TusA is a small sulfurtransferase, and the version targeted here comes from Alphaproteobacteria.

The target sequence, which may be one domain of the full protein: MTTGTTLDLKGLKCPLPVLKTRKALTRLSSGEQLTVLTTDPMAEIDIPHFCNEQGHTLLEAERIEGGHRFVLTKGG

The starting design, a 91-residue minibinder: SAREFLEFILSELRSGRARHIIMQYRISPSDSMVGRFTRDGRPDDSAAPADAKERATAIYELVGPNTIRQNATLREGDDVVSLVHTYILLQ

The two are predicted to dock like this:
Amino acid sequence: MTTGTTLDLKGLKCPLPVLKTRKALTRLSSGEQLTVLTTDPMAEIDIPHFCNEQGHTLLEAERIEGGHRFVLTKGG
Amino acid sequence: SAREFLEFILSELRSGRARHIIMQYRISPSDSMVGRFTRDGRPDDSAAPADAKERATAIYELVGPNTIRQNATLREGDDVVSLVHTYILLQ
Repeated sequence: MTTGTTLDLKGLKCPLPVLKTRKALTRLSSGEQLTVLTTDPMAEIDIPHFCNEQGHTLLEAERIEGGHRFVLTKGG
Repeated sequence: SAREFLEFILSELRSGRARHIIMQYRISPSDSMVGRFTRDGRPDDSAAPADAKERATAIYELVGPNTIRQNATLREGDDVVSLVHTYILLQ
């Protein structure tokens, strides 16, 4: 049993990372974890904002080479 | 940078030449992307990759003096997801 799903969105530009994150979450149940990898600078704004608006919990937002790694859990 | 992108969008909207800024993307399974920036809400139907499976659209509009609203949609066949984000740019 894995603890979460990883979504590789490196190379994709706004609005794609946040939209694909939303799409991936439709397949998860509340409490399930999603890891998202991005390189688009807008994702640093879009993903935390999306989580706050929709009630998902952003557990980590870590800078990585060329982008960011986000870890979140589905709310609600 | 994210700031530079948003300032560009804000500047375009404030110019008065357009009420909407549209970014459209057609995305292939190979991650090839055809993107288009347009004004005045007019769609750009330029050629997309032959294998494009997804379509994304972001529409930006001015809703305050330093405030941009983004309406974004991702479509793949019958699957549609969308969101509305509001960006406030402070100096």

The site on TusA is mostly helical. A loop carrying K13, C14 and P15 leads into hydrophobic L16, V18 and L19, bordered by positively charged K20, R22 and K23. A second stretch offers nonpolar P41, M42 and I45, followed by D46, H49, F50 and E53. The binder meets this surface with its first helix and several strands.

All structures and changes in binding described here are computed predictions rather than measurements. Each variant is compared with the parent sequence, the best design up to that point, and its mutations carry forward only if it does better.

The first variant is S1G/A56V. The binder's S1 only grazes target P41, while A56, on strand 3, rests against target L16. The variant is predicted to engage TusA about as strongly as the parent sequence does. V56 reaches target P15 as well as L16, so there seems to be room for a larger side chain, with no evident reward.

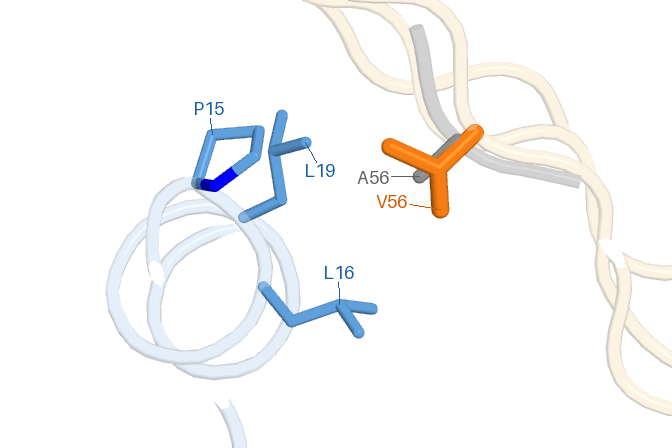
A56V beside target P15, L16 and L19, with the old side chain in gray, the new one in orange and target residues in blue. Each close-up shows one of several predicted models, with close polar atoms joined by dashes; a bond that most other predictions lack is treated as absent in the text.

A2L/Y87R changes two residues that share target M42 and I45. A2, on helix 1, also touches target P41, and Y87, on strand 5, hydrogen bonds to target D46. The predicted verdict is a badly impaired binder, with no reliable bound structure. Leucine may crowd a spot sized for alanine, or arginine may be a poor substitute for an aromatic ring.

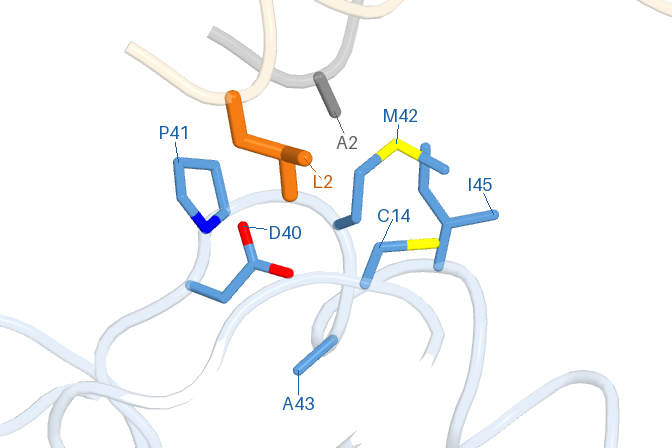
A2L laid onto the parent's pose, near target P41, M42 and I45.

In E76D/H85R, the binder's E76 starts out in a salt bridge with target K23, and H85 lies against target D46, H49 and F50. With both mutations introduced, the modelled complex is about as tight as before. D76 keeps the bridge, R85 pairs with D46, and binder L83 picks up F50, so the changes plausibly balance.

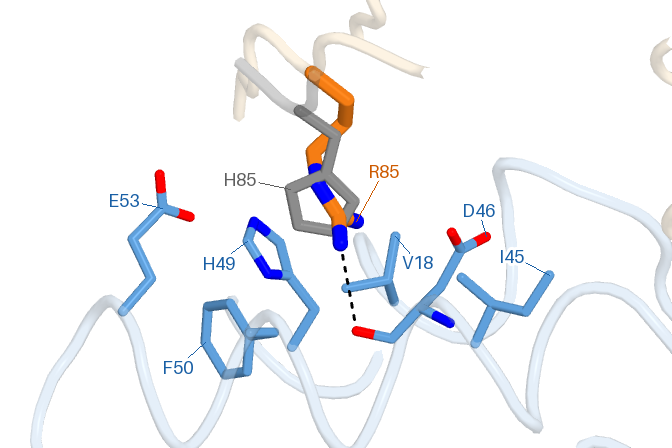
H85R with target D46, H49 and F50.

L6F/E54P/L74F/L83M spans the interface. Binder L6 touches target M42, E54 pairs with target K20, L74 sits on target L19 and K20, and L83 covers target V18 and L19. Predicted binding comes out far weaker, and the binder cannot be placed with confidence. Proline could disrupt strand 3, and the phenylalanines may not fit where leucines did.

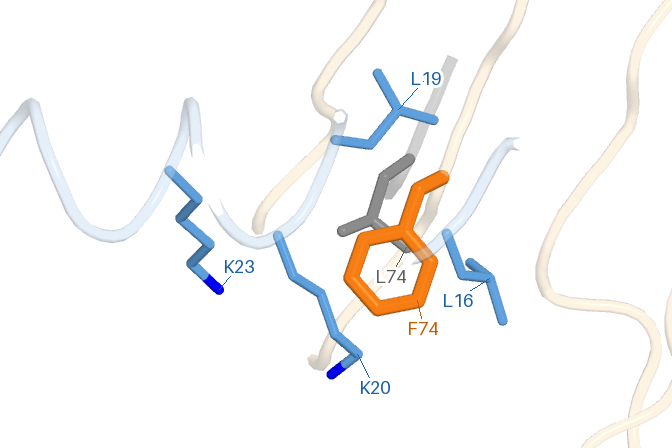
L74F among target L16, L19, K20 and K23.

Y25F/H85Q alters the strand 1 tyrosine that lies on target P15 and the histidine facing target D46, H49 and F50. Predicted affinity is essentially unaltered. F25 still meets P15, Q85 hydrogen bonds to D46 and touches H49, and binder L83 again takes up F50. Both replacements appear able to do much the same job as the originals.

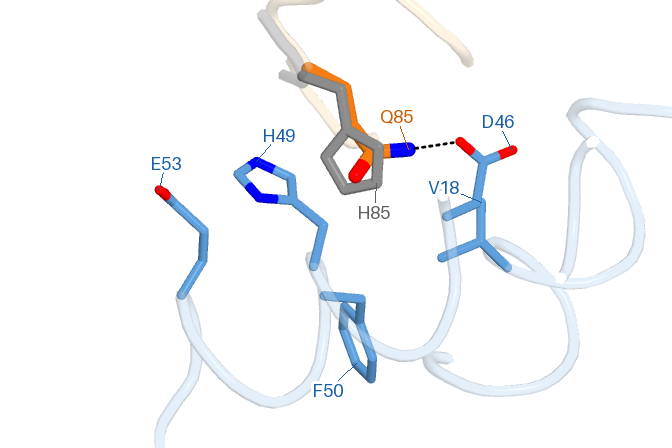
H85Q with target D46, H49 and F50.

L74Q/V84R puts polar side chains in place of L74, on strand 4 over target L19 and K20, and V84, which just brushes target E53. This variant is expected to engage TusA far less strongly than the parent sequence, and no dependable pose emerges. Losing hydrophobic cover for L19 is a reasonable suspect, though V84R may contribute.

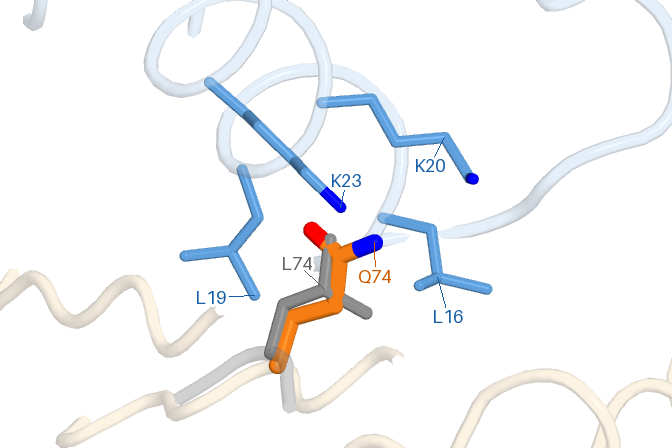
L74Q among target L16, L19, K20 and K23.

S82L/Y87F stays on strand 5, where S82 makes a backbone hydrogen bond to target R22 and the Y87 hydroxyl bonds to target D46. The computed verdict is an impaired binder. L82 keeps the backbone bond and F87 still lies on target M42 and I45, but the bond to D46 is gone, and binder L74 and L83 lose some packing. The missing hydroxyl is a likely cause, although it is not tested alone.

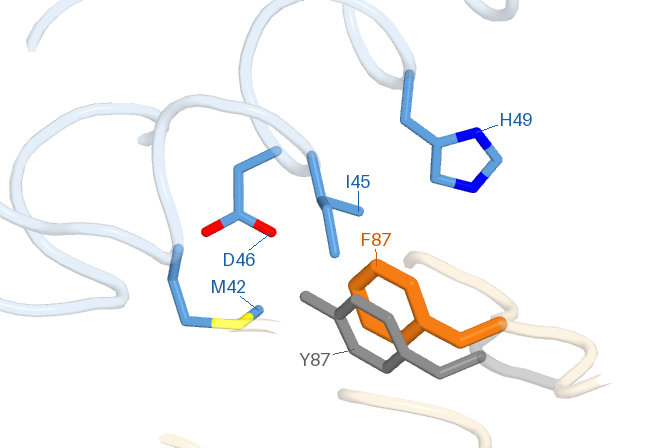
Y87F with target M42, I45, D46 and H49.

Next comes E54D/L74F/D79H/V81N. Binder E54 and L74 share target K20, with L74 also on L19; V81 leans on target R22 and K23, and D79 has no lasting contact. When these mutations are introduced, the predicted complex is much weaker and its geometry uncertain. This is another large loss involving L74F, but the shorter acid or the polar replacement for valine could also matter.

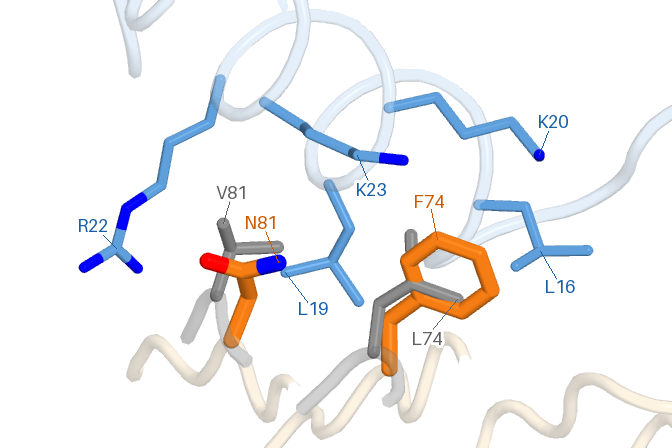
L74F and V81N near target L19, K20, R22 and K23.

E54F/Q70I/L74I/L83I removes the acid paired with target K20, replaces a glutamine that skims target C14 and P15, and reshapes the leucines on target L19. Modelled binding comes out weaker than for the parent sequence. F54 lies against target L16 and K20, and I70 reaches P15, but I83 no longer touches target V18 and binder I27 leaves L16. The added hydrophobic contact apparently fails to repay the lost salt bridge and packing.

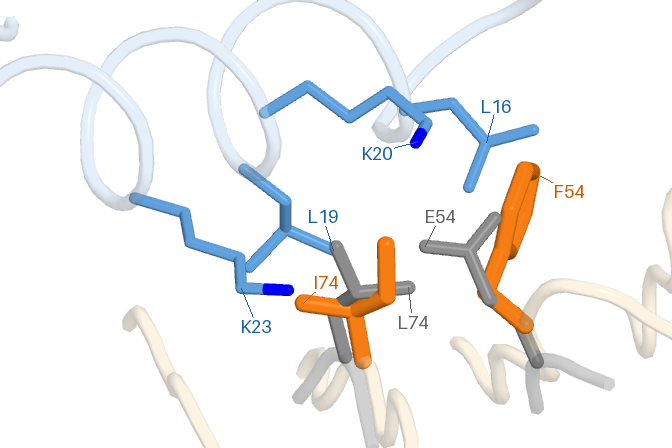
L74I and E54F near target L16, L19, K20 and K23.

I27S/T57W shrinks a strand 1 residue that contacts target L16 and enlarges a strand 3 residue at the fringe of target P15. Computed affinity is about unchanged. S27 lets go of L16 and W57 stays marginal, while binder D76's forerunner in this design, E76, gains a salt bridge to target K20 and D79 gains one to K23. Either the I27 contact is dispensable or these bridges make up for it.

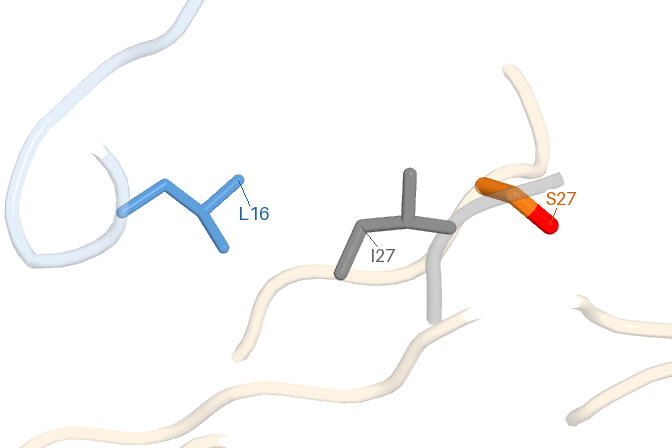
I27S beside target L16.

S1L/V84R involves two peripheral residues, which only graze target P41 and E53, respectively. The variant is predicted to engage TusA less strongly than the parent sequence. Both new side chains remain peripheral, and R84 forms no salt bridge with E53. Binder Y25 even gains a hydrogen bond to the backbone of target C14, so the contacts do not explain the loss.

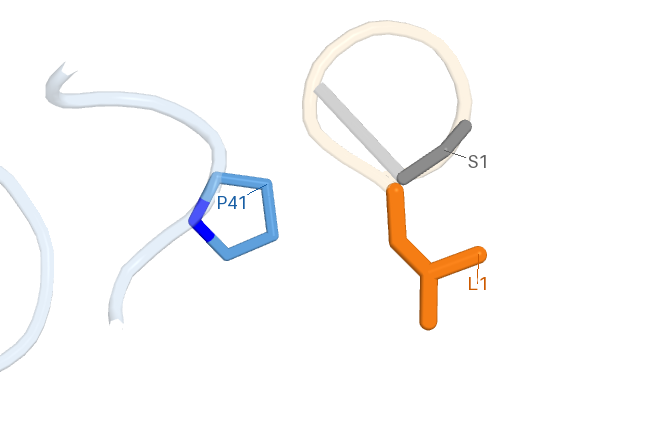
S1L beside target P41.

Y25F/Q70M centres on target P15, which Y25 lies against and Q70, on strand 4, hardly reaches. The predicted verdict is an improved binder, and it becomes the parent sequence. M70 now rests on P15, F25 spans P15 and L16, and binder M33 gains contact with L16 as A56 loses it. A more hydrophobic surround probably suits the proline ring. Y25F made little difference alongside H85Q, which hints at Q70M or the pairing without proving either.

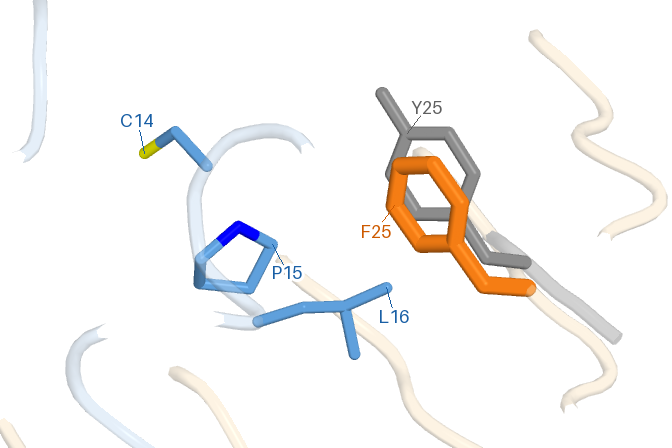
Y25F with target C14, P15 and L16.

On this new background comes A58V/L74S/S82E/Y87R. A58 touches target P15, L74 now spans target L19, K20 and K23, S82 bonds through its backbone to target R22, and Y87 holds target M42, I45 and D46. With these mutations in place, the modelled complex is far weaker. The binder shifts, S74 scarcely reaches L19, and R87 abandons the tyrosine's partners for target E53. That salt bridge and another from E82 to R22 seem a poor trade for the lost packing.

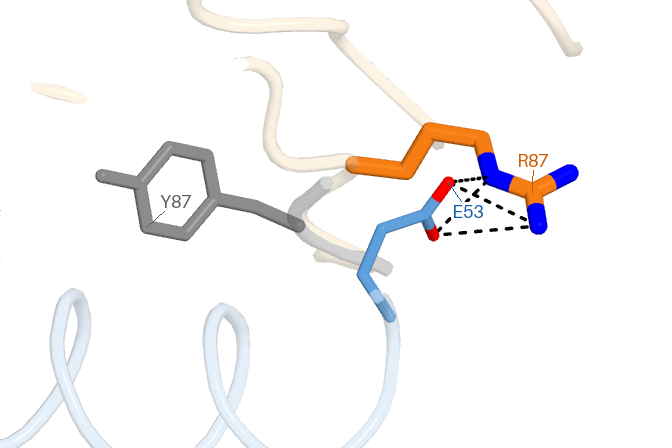
Y87R and target E53, with the parent binder laid onto the new pose.

E54N/A72I neutralizes the acid that now bridges target K20 and K23, and enlarges a strand 4 alanine set against target P15 and L19. Predicted binding comes out far weaker. N54 has no stable partner, and although I72 keeps the alanine's contacts, binder A58 and M70 both lose P15. Isoleucine may prop the surfaces apart, compounding the loss of charge.

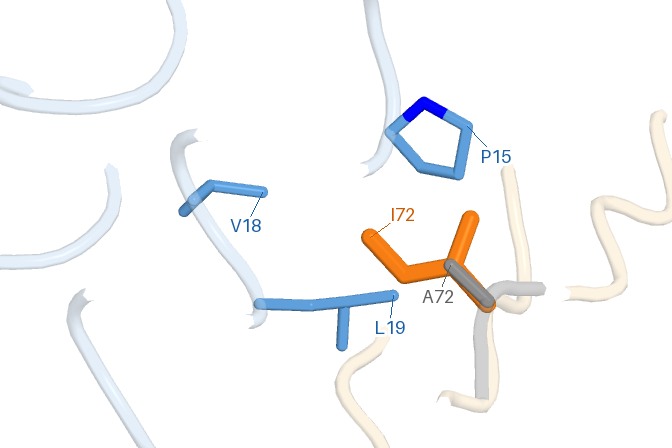
A72I with target P15, V18 and L19.

In V34L/M70A/E76D/H85M, V34 has no regular contact with TusA, M70 covers target P15, E76 pairs with target K23, and H85 hydrogen bonds to target D46 beside H49 and F50. Expected affinity is compromised. D76 keeps its bridge, but A70 falls short of P15, and M85 touches D46 without bonding to it. Either loss could account for the result.

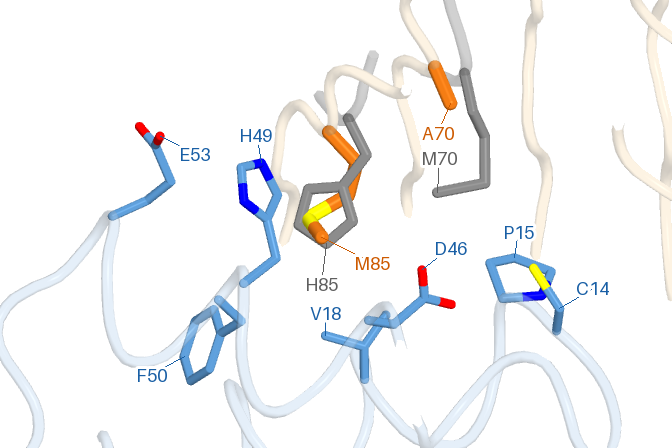
H85M and M70A with target P15, D46, H49 and F50.

G35E/H85R adds an acid at a strand 2 glycine with no settled contact and again replaces the histidine bonded to target D46. The variant is modelled to engage TusA about as strongly as the parent sequence. E35 forms a salt bridge with target K13, while R85 pairs with D46 and hydrogen bonds to target H49 but lacks the contact with F50. Exposed charge pairs often yield little because water competes for them, which may apply here.

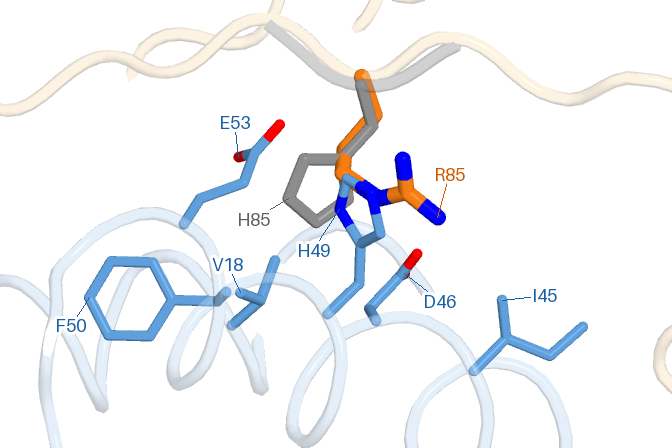
H85R near target D46, H49, F50 and E53.

A58E/M70V/E76P/V84M changes two residues on target P15, the acid paired with target K23, and the valine at the edge of target E53. The computed verdict is a severely impaired binder, with no trustworthy pose. A charge beside the nonpolar P15 ring and a proline within strand 4 are both plausible causes.

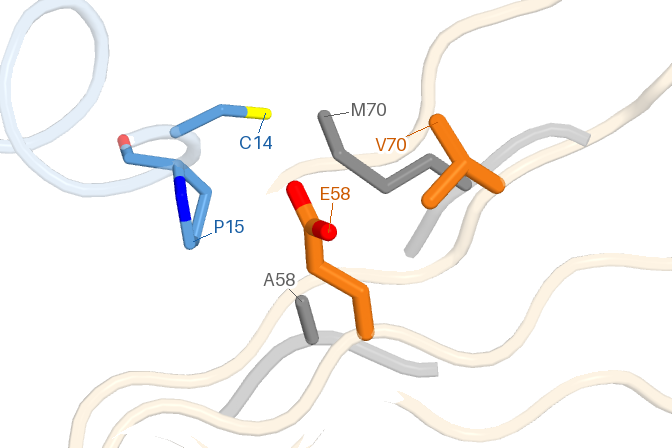
A58E and M70V beside target C14 and P15.

In S11N/R26F/G35E/E76D, only E76 begins with a steady partner, target K23; S11 is on helix 1, and R26 and G35 are on strands 1 and 2. When these mutations are introduced, the predicted complex is tighter, and all four join the parent sequence. E35 bridges to target K13 and D76 holds K23, while N11 and F26 make no consistent contact. The added charge pair may help, but G35E and E76D each gave no gain alongside H85R, so the contacts do not fully explain the improvement.

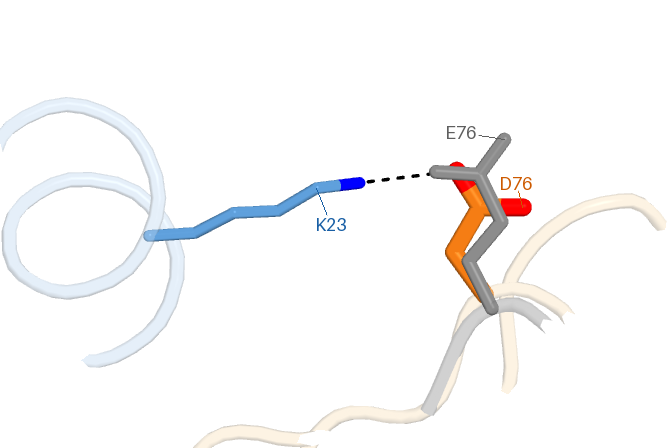
E76D beside target K23.

L74R/D79S/H85R/Y87F replaces the leucine over target L19, K20 and K23, an aspartate just within reach of K23, and both residues that hydrogen bond to target D46. Computed binding comes out far weaker, and no convincing bound arrangement is found. R74 would bring a positive charge close to the target's lysines, and F87 cannot bond to D46, so both are suspects.

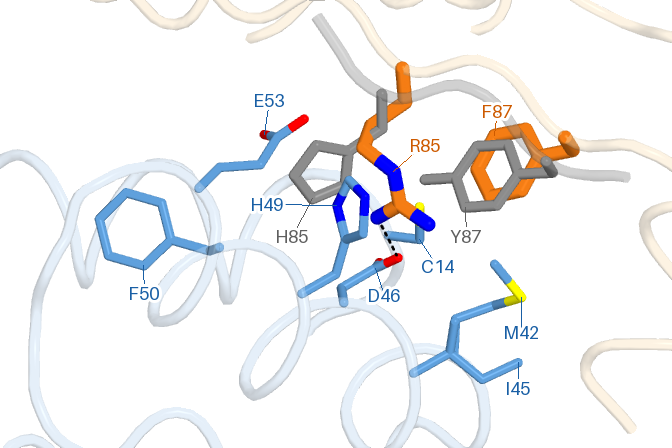
H85R and Y87F with target M42, I45, D46 and H49.

The best design overall carries S11N/Y25F/R26F/G35E/Q70M/E76D. It is predicted to bind far better than the starting design, and its interface is modelled with confidence.

Its sequence: SAREFLEFILNELRSGRARHIIMQFFISPSDSMVERFTRDGRPDDSAAPADAKERATAIYELVGPNTIRMNATLRDGDDVVSLVHTYILLQ

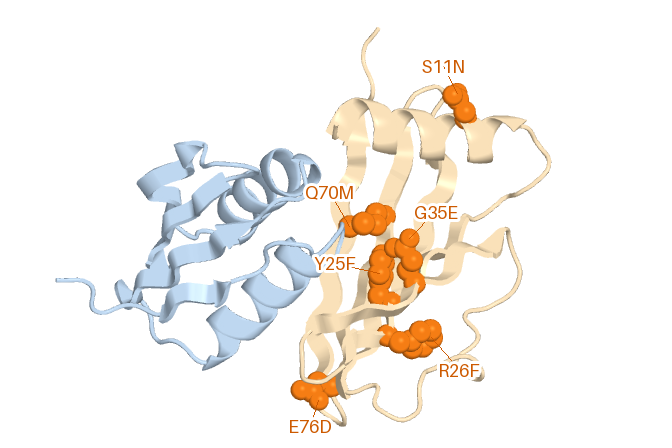
The final complex, with TusA in pale blue, the binder in pale orange and the side chains that differ from the start as orange spheres.

For this target, the predictions favor a closely fitted hydrophobic centre over P15, L16, V18 and L19. The binder supplies it with an aromatic F25, a long nonpolar M70, small alanines at 58 and 72, and leucines at 74 and 83. Around that centre, they favor acids at binder positions 35, 54 and 76, facing target K13, K20 and K23. On the other side, binder A2, F5 and L6 gather around target M42, and Y87 offers both a ring for M42 and I45 and a hydroxyl for D46. Position 85 appears to accept histidine, glutamine or arginine, all able to donate a hydrogen bond to D46.

The warnings are less certain position by position, because mutations always come in groups. Still, every variant that replaces binder E54, L74 or Y87 has weaker predicted binding. The predictions also argue against bulk at 2 or 72, charge at 58, arginine at 84, prolines in the strands, and giving up fitted hydrophobic packing for extra salt bridges.